# Redesigning a minibinder against RPABC3

The target was RPABC3, a subunit of DNA-directed RNA polymerases I, II and III, from Exobasidiomycetes.

Target sequence: MSASSPILYEVGLAIKNIDPDGKKFDRVSRIVLECPTDSSIKVLLDVAVDLYPLQIGRSINMKLTNSLDRGAGRMDEVSLAERNKDAWRLNGPSLADEADYVMHGKIYKYDETASTIVTAYGSFGGLLMALTAEADTLSRLTVGGNVFLLLK

Starting binder: NKEDAERRIKAAGEYFDKFIDQYLEGGEDEDDAAKRLIKKLKEAYEEAEKNGDEDAAELLYRQITFLEEQQ

Every structure and binding outcome here was predicted by computer, and none was measured in the lab.

## Step 1: K50→A/Q70→S

The K50→A/Q70→S variant was predicted to bind about as well as the starting design, which remained the baseline. Position 50, in the binder's second helix, had no stable contact either way. In the third helix, serine lost Q70's hydrogen bond to target Y108 but still touched target Y121, suggesting that the bond was dispensable.

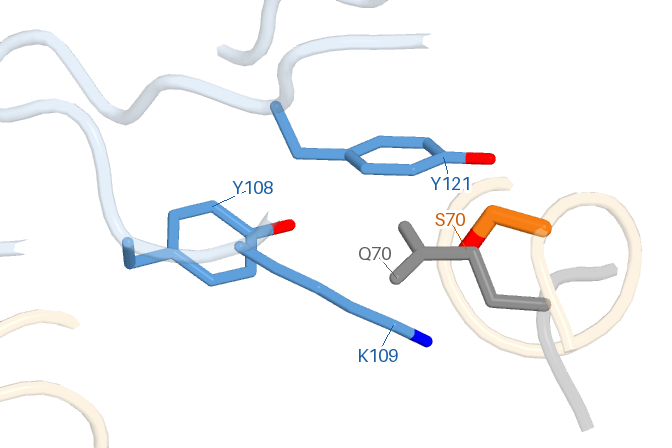
Q70→S near target Y108, K109 and Y121, with the old side chain in gray, the new one in orange and target residues in blue. The close-ups each come from a single predicted structure, whose polar contacts are dashed; the text goes by what most predictions agree on, which may be fewer bonds.

## Step 2: F16→H/Q70→E

With F16→H/Q70→E, predicted engagement faded, and the pair was dropped. F16, in the first helix, had rested against target S123, G126 and L128. A more polar ring may have suited that patch poorly, as might a charge beside the tyrosines at Q70, but the variant had no reliable placement to inspect.

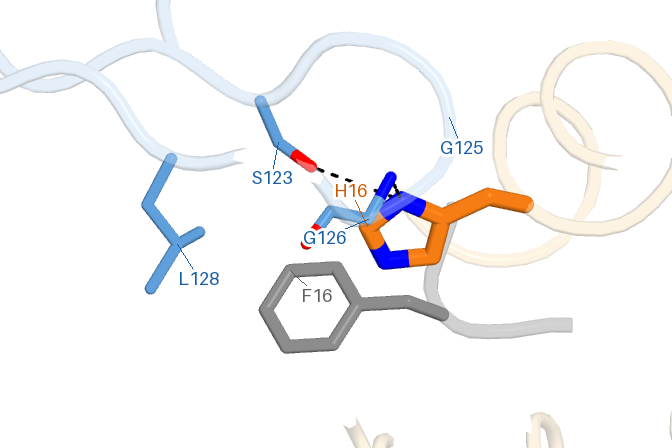
F16→H beside target S123, G125, G126 and L128.

## Step 3: K2→Y/E58→L/Q63→V

According to the prediction, K2→Y/E58→L/Q63→V made the binder worse at holding the target, so the baseline stood. K2 had only grazed the target, E58 had touched target F25, and Q63 had hydrogen-bonded to the backbone of target G126. Valine cannot make that bond, though an uncertain binding mode left the cause open.

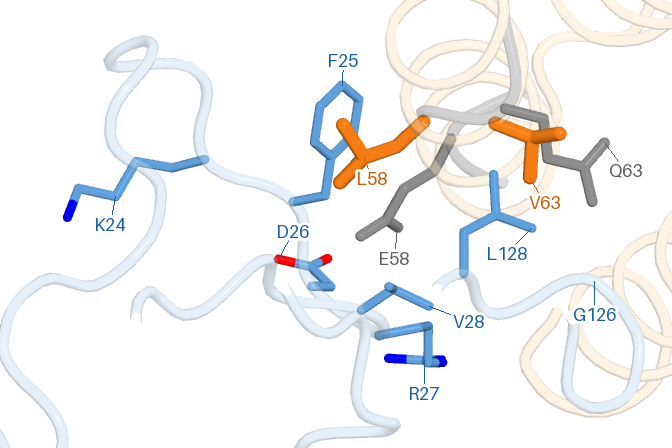
E58→L/Q63→V near target F25, G126 and L128, with the variant laid onto the earlier design's pose.

## Step 4: R8→S/F66→L/L67→I

The R8→S/F66→L/L67→I binder underperformed the baseline in the model and was set aside. R8 and L67 had made little or no contact, whereas F66 had covered target Y121, L128, M129 and A130. Leucine may have lacked the reach for this largely hydrophobic strand surface, but the variant could not be placed with confidence.

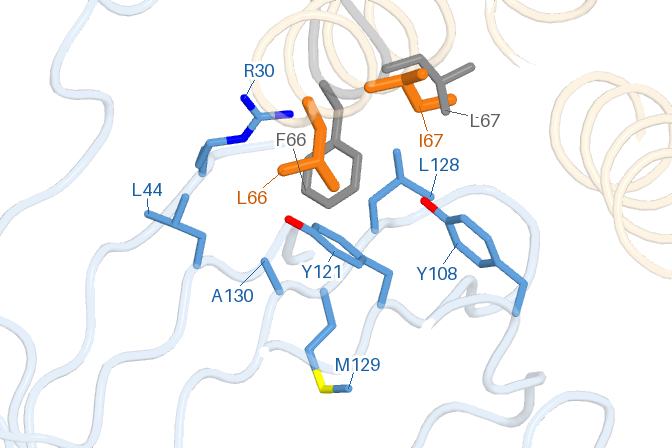
F66→L/L67→I near target Y108, Y121, L128, M129 and A130.

## Step 5: K2→L/A5→F/R62→Q/F66→D

K2→L/A5→F/R62→Q/F66→D impaired predicted binding and was discarded. Positions 2 and 5 had been peripheral. Glutamine could not reproduce R62's salt bridge to target D19, and aspartate brought a charge to F66's greasy site. Either could have hurt, and no dependable pose emerged.

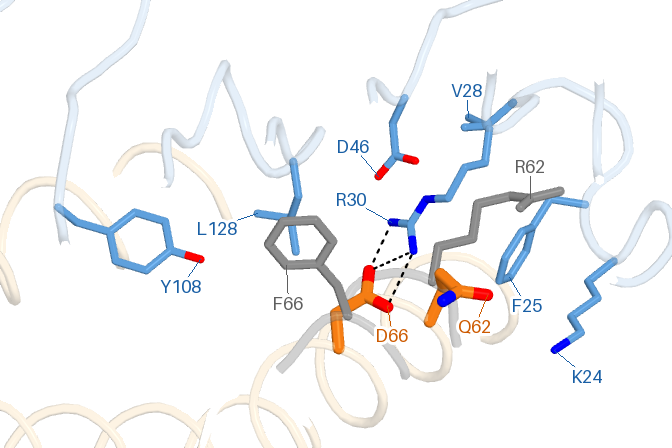
R62→Q/F66→D near target F25, R30, D46 and L128.

## Step 6: I20→Y/Q70→F

For I20→Y/Q70→F, modelled binding was about the same, and the baseline stayed. Tyrosine kept I20's contact between the first helix and target Y108. Phenylalanine traded Q70's hydrogen bond for contact with target L44 while still touching Y121. Both sites seemed to have room for a ring, without a net benefit.

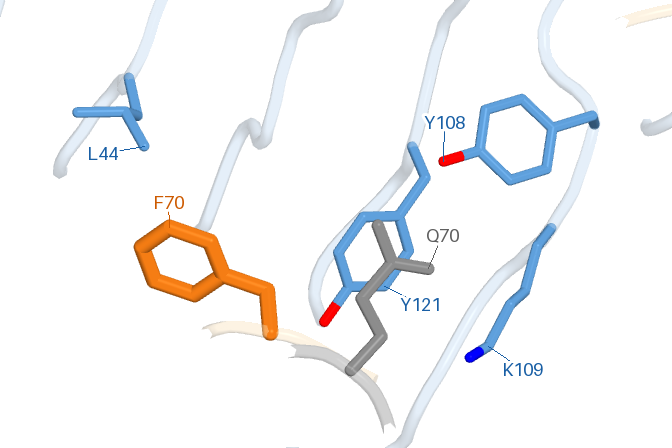
Q70→F among target L44, Y108, K109 and Y121.

## Step 7: I9→T/E25→G/F66→L

The I9→T/E25→G/F66→L variant's engagement likely weakened, according to the model, and it was not kept. I9 had leaned on target R27, while E25 had no lasting contact. As in step 4, a variant with leucine at 66 had no trustworthy pose, although glycine could also have loosened the first helix.

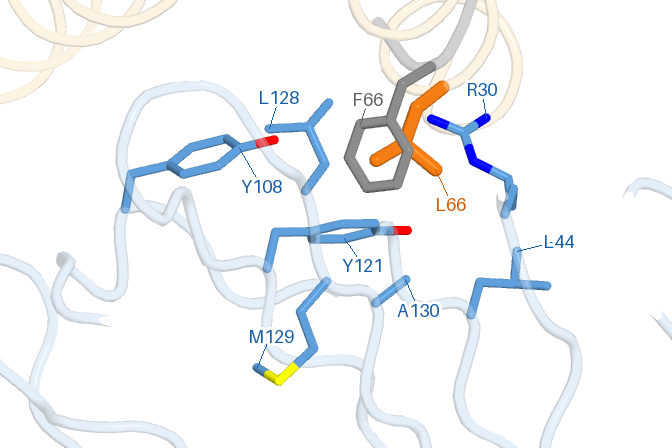
F66→L near target Y121, L128, M129 and A130.

## Step 8: E30→F/Q63→M/F66→M

E30→F/Q63→M/F66→M was predicted to hold the target better and became the baseline. In the second helix, F30 reached target Y108 and K109, where glutamate had made no regular contact. M63 lay against target G126 without the old hydrogen bond. Flexible M66 kept target Y121, L128 and A130, swapping M129 for R30, and binder T65 gained a hydrogen bond to that arginine. Broader nonpolar coverage plausibly helped, though no single substitution could be credited.

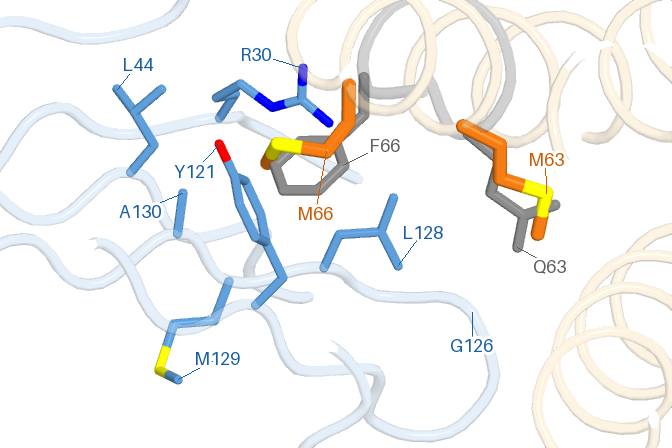
F66→M/Q63→M near target R30, Y121, G126, L128 and A130.

## Step 9: K2→E/E58→A

The K2→E/E58→A binder outperformed the baseline in the prediction and replaced it. Alanine kept the contact with target F25 but gave up E58's hydrogen bonds to the backbone of target D26 and R27. A small, helix-friendly residue may have fitted this loop more comfortably. Position 2 still only brushed target R27, though now with a complementary charge.

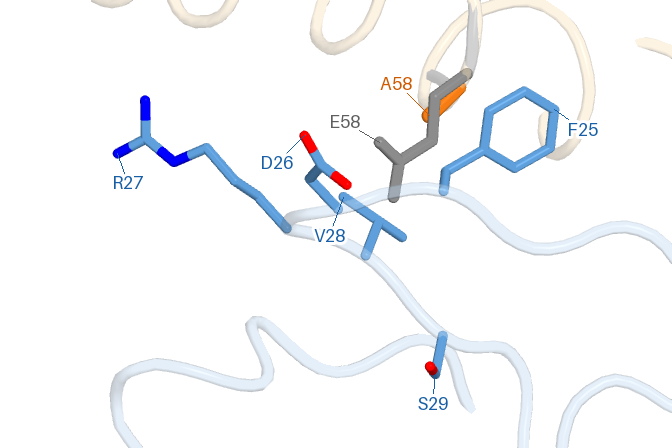
E58→A beside target F25, D26, R27 and V28.

## Step 10: D55→Y/Y61→E

D55→Y/Y61→E sharply impaired predicted binding and was rejected. In the third helix, Y55 reached target F25, where aspartate had only skimmed target D26. E61 formed a salt bridge with target K23, replacing tyrosine's packing against target D21 and K23. The new contacts apparently did not make up for losing that ring.

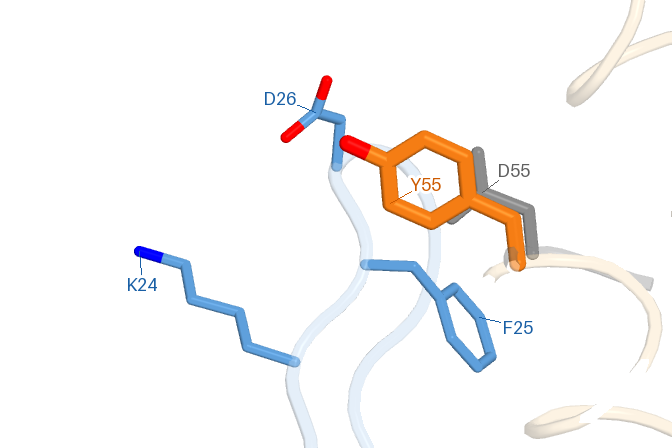
D55→Y near target K24, F25 and D26, with the old binder laid onto the new pose.

## Step 11: I9→V/M63→L

The I9→V/M63→L variant was expected to bind worse, so the baseline held. Shorter valine lost touch with target R27, while leucine retained M63's contacts with target G126 and L128. Binder R62 also lost a salt bridge to target D21. Those losses may have outweighed new polar contacts with target K23.

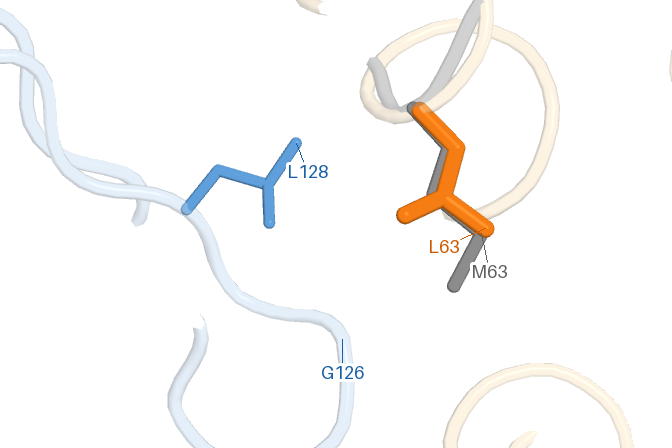
M63→L beside target G126 and L128.

## Step 12: I9→M/M66→F

With I9→M/M66→F, modelled engagement intensified, and both substitutions were carried forward. M9 kept the contact with target R27. The restored ring at 66 added target R30, L44 and M129 to methionine's Y121, L128 and A130, although binder Q70 let go of target Y108. Wider coverage may have helped, but so may M9.

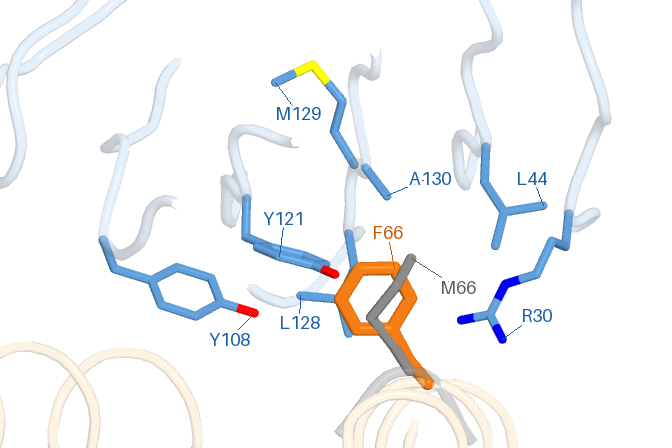
M66→F among target R30, L44, Y121, L128, M129 and A130.

## Step 13: D17→V/Y61→P

The prediction made D17→V/Y61→P far worse at holding the target, and it was abandoned. Valine could not make D17's hydrogen bonds from the first helix to target S123 and the G125 backbone. Proline lost Y61's hydrogen bond to target D21 and its packing against K23 and F25, and may also have distorted the third helix.

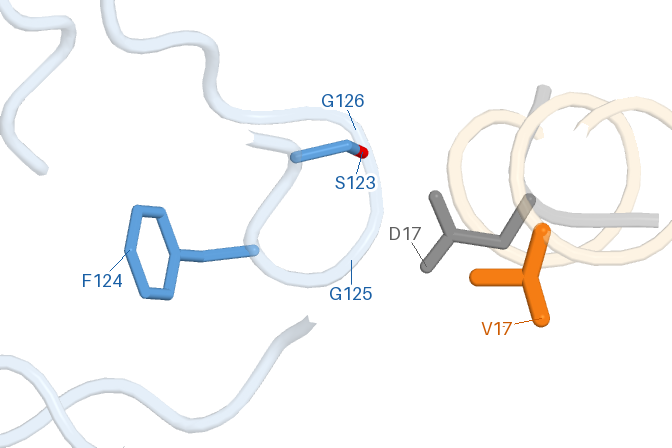
D17→V beside target S123, F124, G125 and G126.

## Step 14: Y61→H/Q70→V

The Y61→H/Q70→V binder fell far below the baseline in the model and was dropped. Histidine touched target K23 but missed D21 and F25, while V70 kept target Y121 and added K109. Since position 70 had tolerated serine and phenylalanine, losing tyrosine's reach looked the likelier cause.

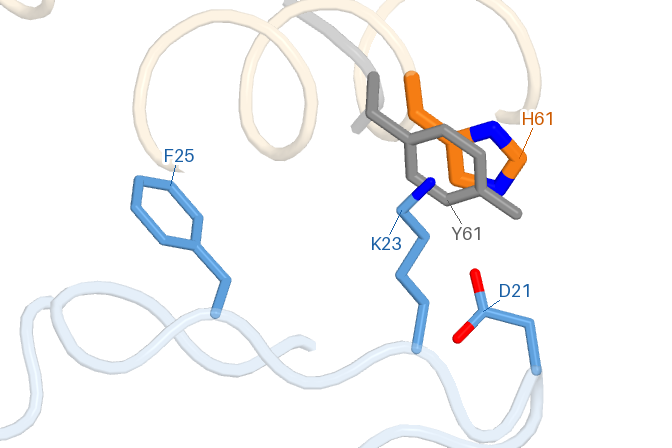
Y61→H near target D21, K23 and F25.

## Step 15: L24→M/E69→Y

L24→M/E69→Y reduced predicted binding, leaving the baseline unchanged. At the end of the first helix, methionine kept L24's contacts with target K106 and Y108 and added V143 and G144. Position 69 stayed marginal, grazing target Y121 instead of L44. The contacts did not explain the decline.

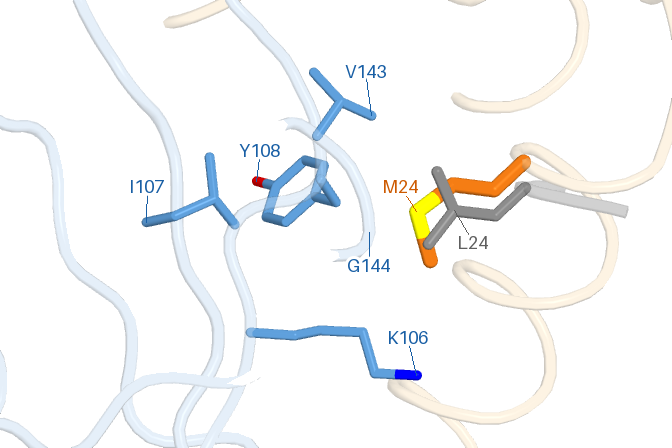
L24→M near target K106, Y108, V143 and G144.

## Step 16: A56→G/R62→K

For A56→G/R62→K, predicted binding was about the same, and neither substitution was kept. Position 56 stayed off the interface. Lysine preserved the salt bridge to target D19 and the contacts with F25 and R30, but lost the bonds to target D21 and the K23 backbone. Arginine's full network seemed unnecessary, perhaps because its charge also sat close to target R30.

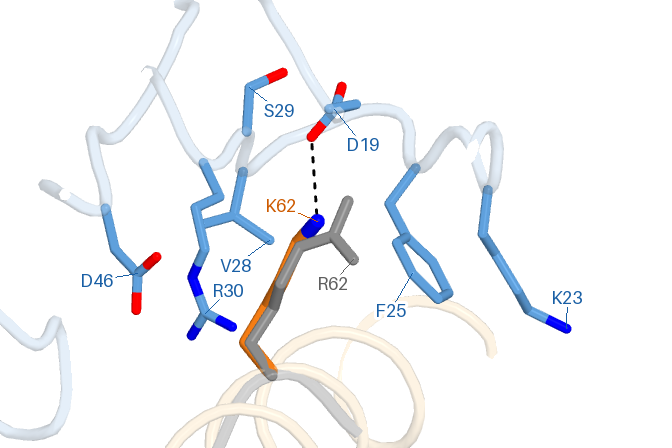
R62→K near target D19, K23, F25, S29 and R30.

## Step 17: I20→G/R62→Y

The I20→G/R62→Y variant's computed engagement faded badly, and the baseline remained. Glycine removed the side chain that had met target Y108 and may have destabilized the first helix. Tyrosine may have been too bulky for R62's site beside target F25 and R30. With no credible pose, both remained guesses.

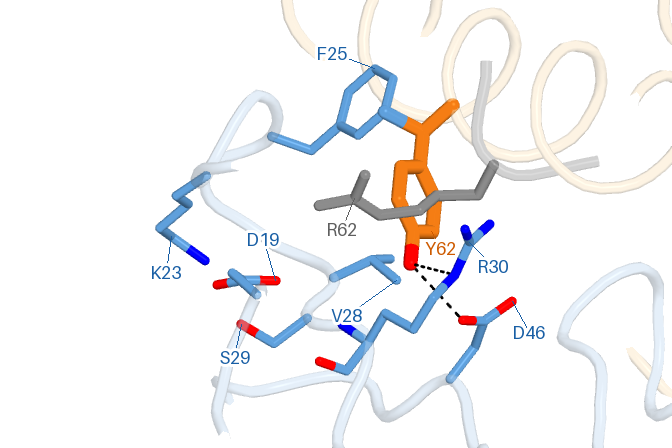
R62→Y near target D19, F25, R30 and D46.

## Step 18: M9→R/L24→K/F66→M

M9→R/L24→K/F66→M was predicted to hold the target far less well and was discarded. The complex was too uncertain to read, but M9 had touched target R27 and L24 had touched target K106, so both new positive charges risked repulsion. Methionine at 66 seemed less suspect, given step 8.

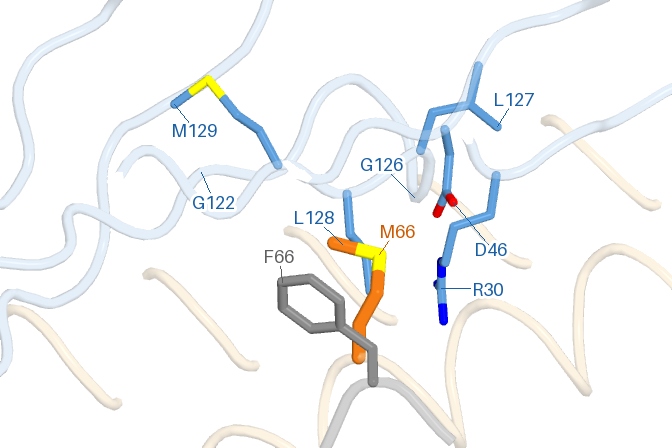
F66→M near target R30, L128 and M129, with the variant laid onto the earlier design's pose.

## Step 19: K18→R/R62→H/F66→M/E69→M

The K18→R/R62→H/F66→M/E69→M binder beat the baseline in the prediction and was adopted. Position 18 stayed out of contact. H62 gave up the salt bridges to target D19 and D21, kept its backbone hydrogen bond to target R30, and settled against R30 and D46. M66 retained all of the ring's contacts except target L44, which M69 now covered. Less repulsion near R30 and shared hydrophobic coverage were plausible reasons, though neither was tested alone.

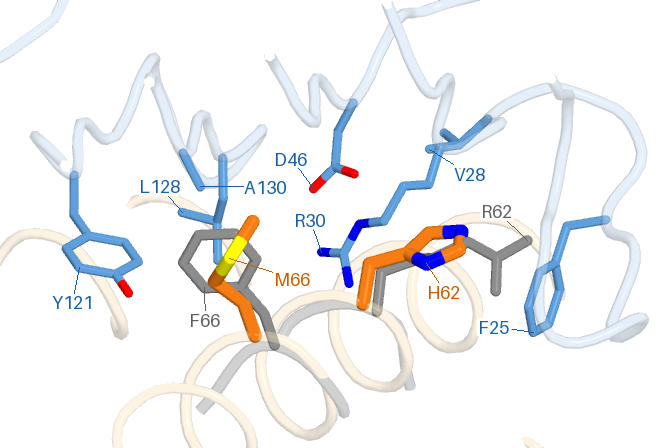
F66→M/R62→H near target R30, D46, Y121, L128 and A130.

## The final design

Step 19 gave the best design overall, predicted to bind far better than the start and with a confidently modelled interface. It carried K2→E/I9→M/K18→R/E30→F/E58→A/R62→H/Q63→M/F66→M/E69→M.

Final binder: NEEDAERRMKAAGEYFDRFIDQYLEGGEDFDDAAKRLIKKLKEAYEEAEKNGDEDAAALLYHMITMLEMQQ

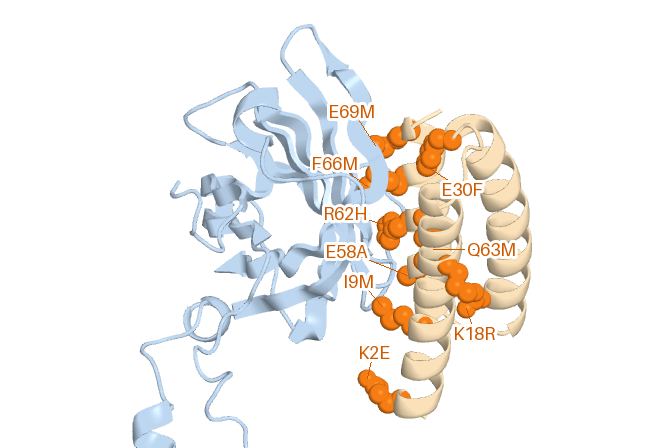
The final complex, with the target in pale blue, the binder in pale orange and side chains that differ from the start as orange spheres.

## What this target wants

The predictions favored broad nonpolar coverage of the target's strands. Binder F16, I20, L24 and F30 gathered around target Y108, while M63, methionine or phenylalanine at 66, and M69 spanned target L128, Y121 and L44. Among the polar contacts, binder D17 bonded to target S123, and binder D21 paired with target K106.

Along the target loop from D19 to R27, the favored design had tyrosine at 61, a small residue at 58, and acidic residues at 2, 49 and 55 facing target K23 and R27. Histidine at 62 sat well beside target R30, and position 70 seemed fairly tolerant.

The predictions argued against replacing Y61, putting leucine or aspartate at 66, stripping the side chain from 20, or adding positive charge at 9 and 24. Each of these came with other substitutions, so they are warnings and not proven causes. Extra contacts alone did not guarantee better predicted binding.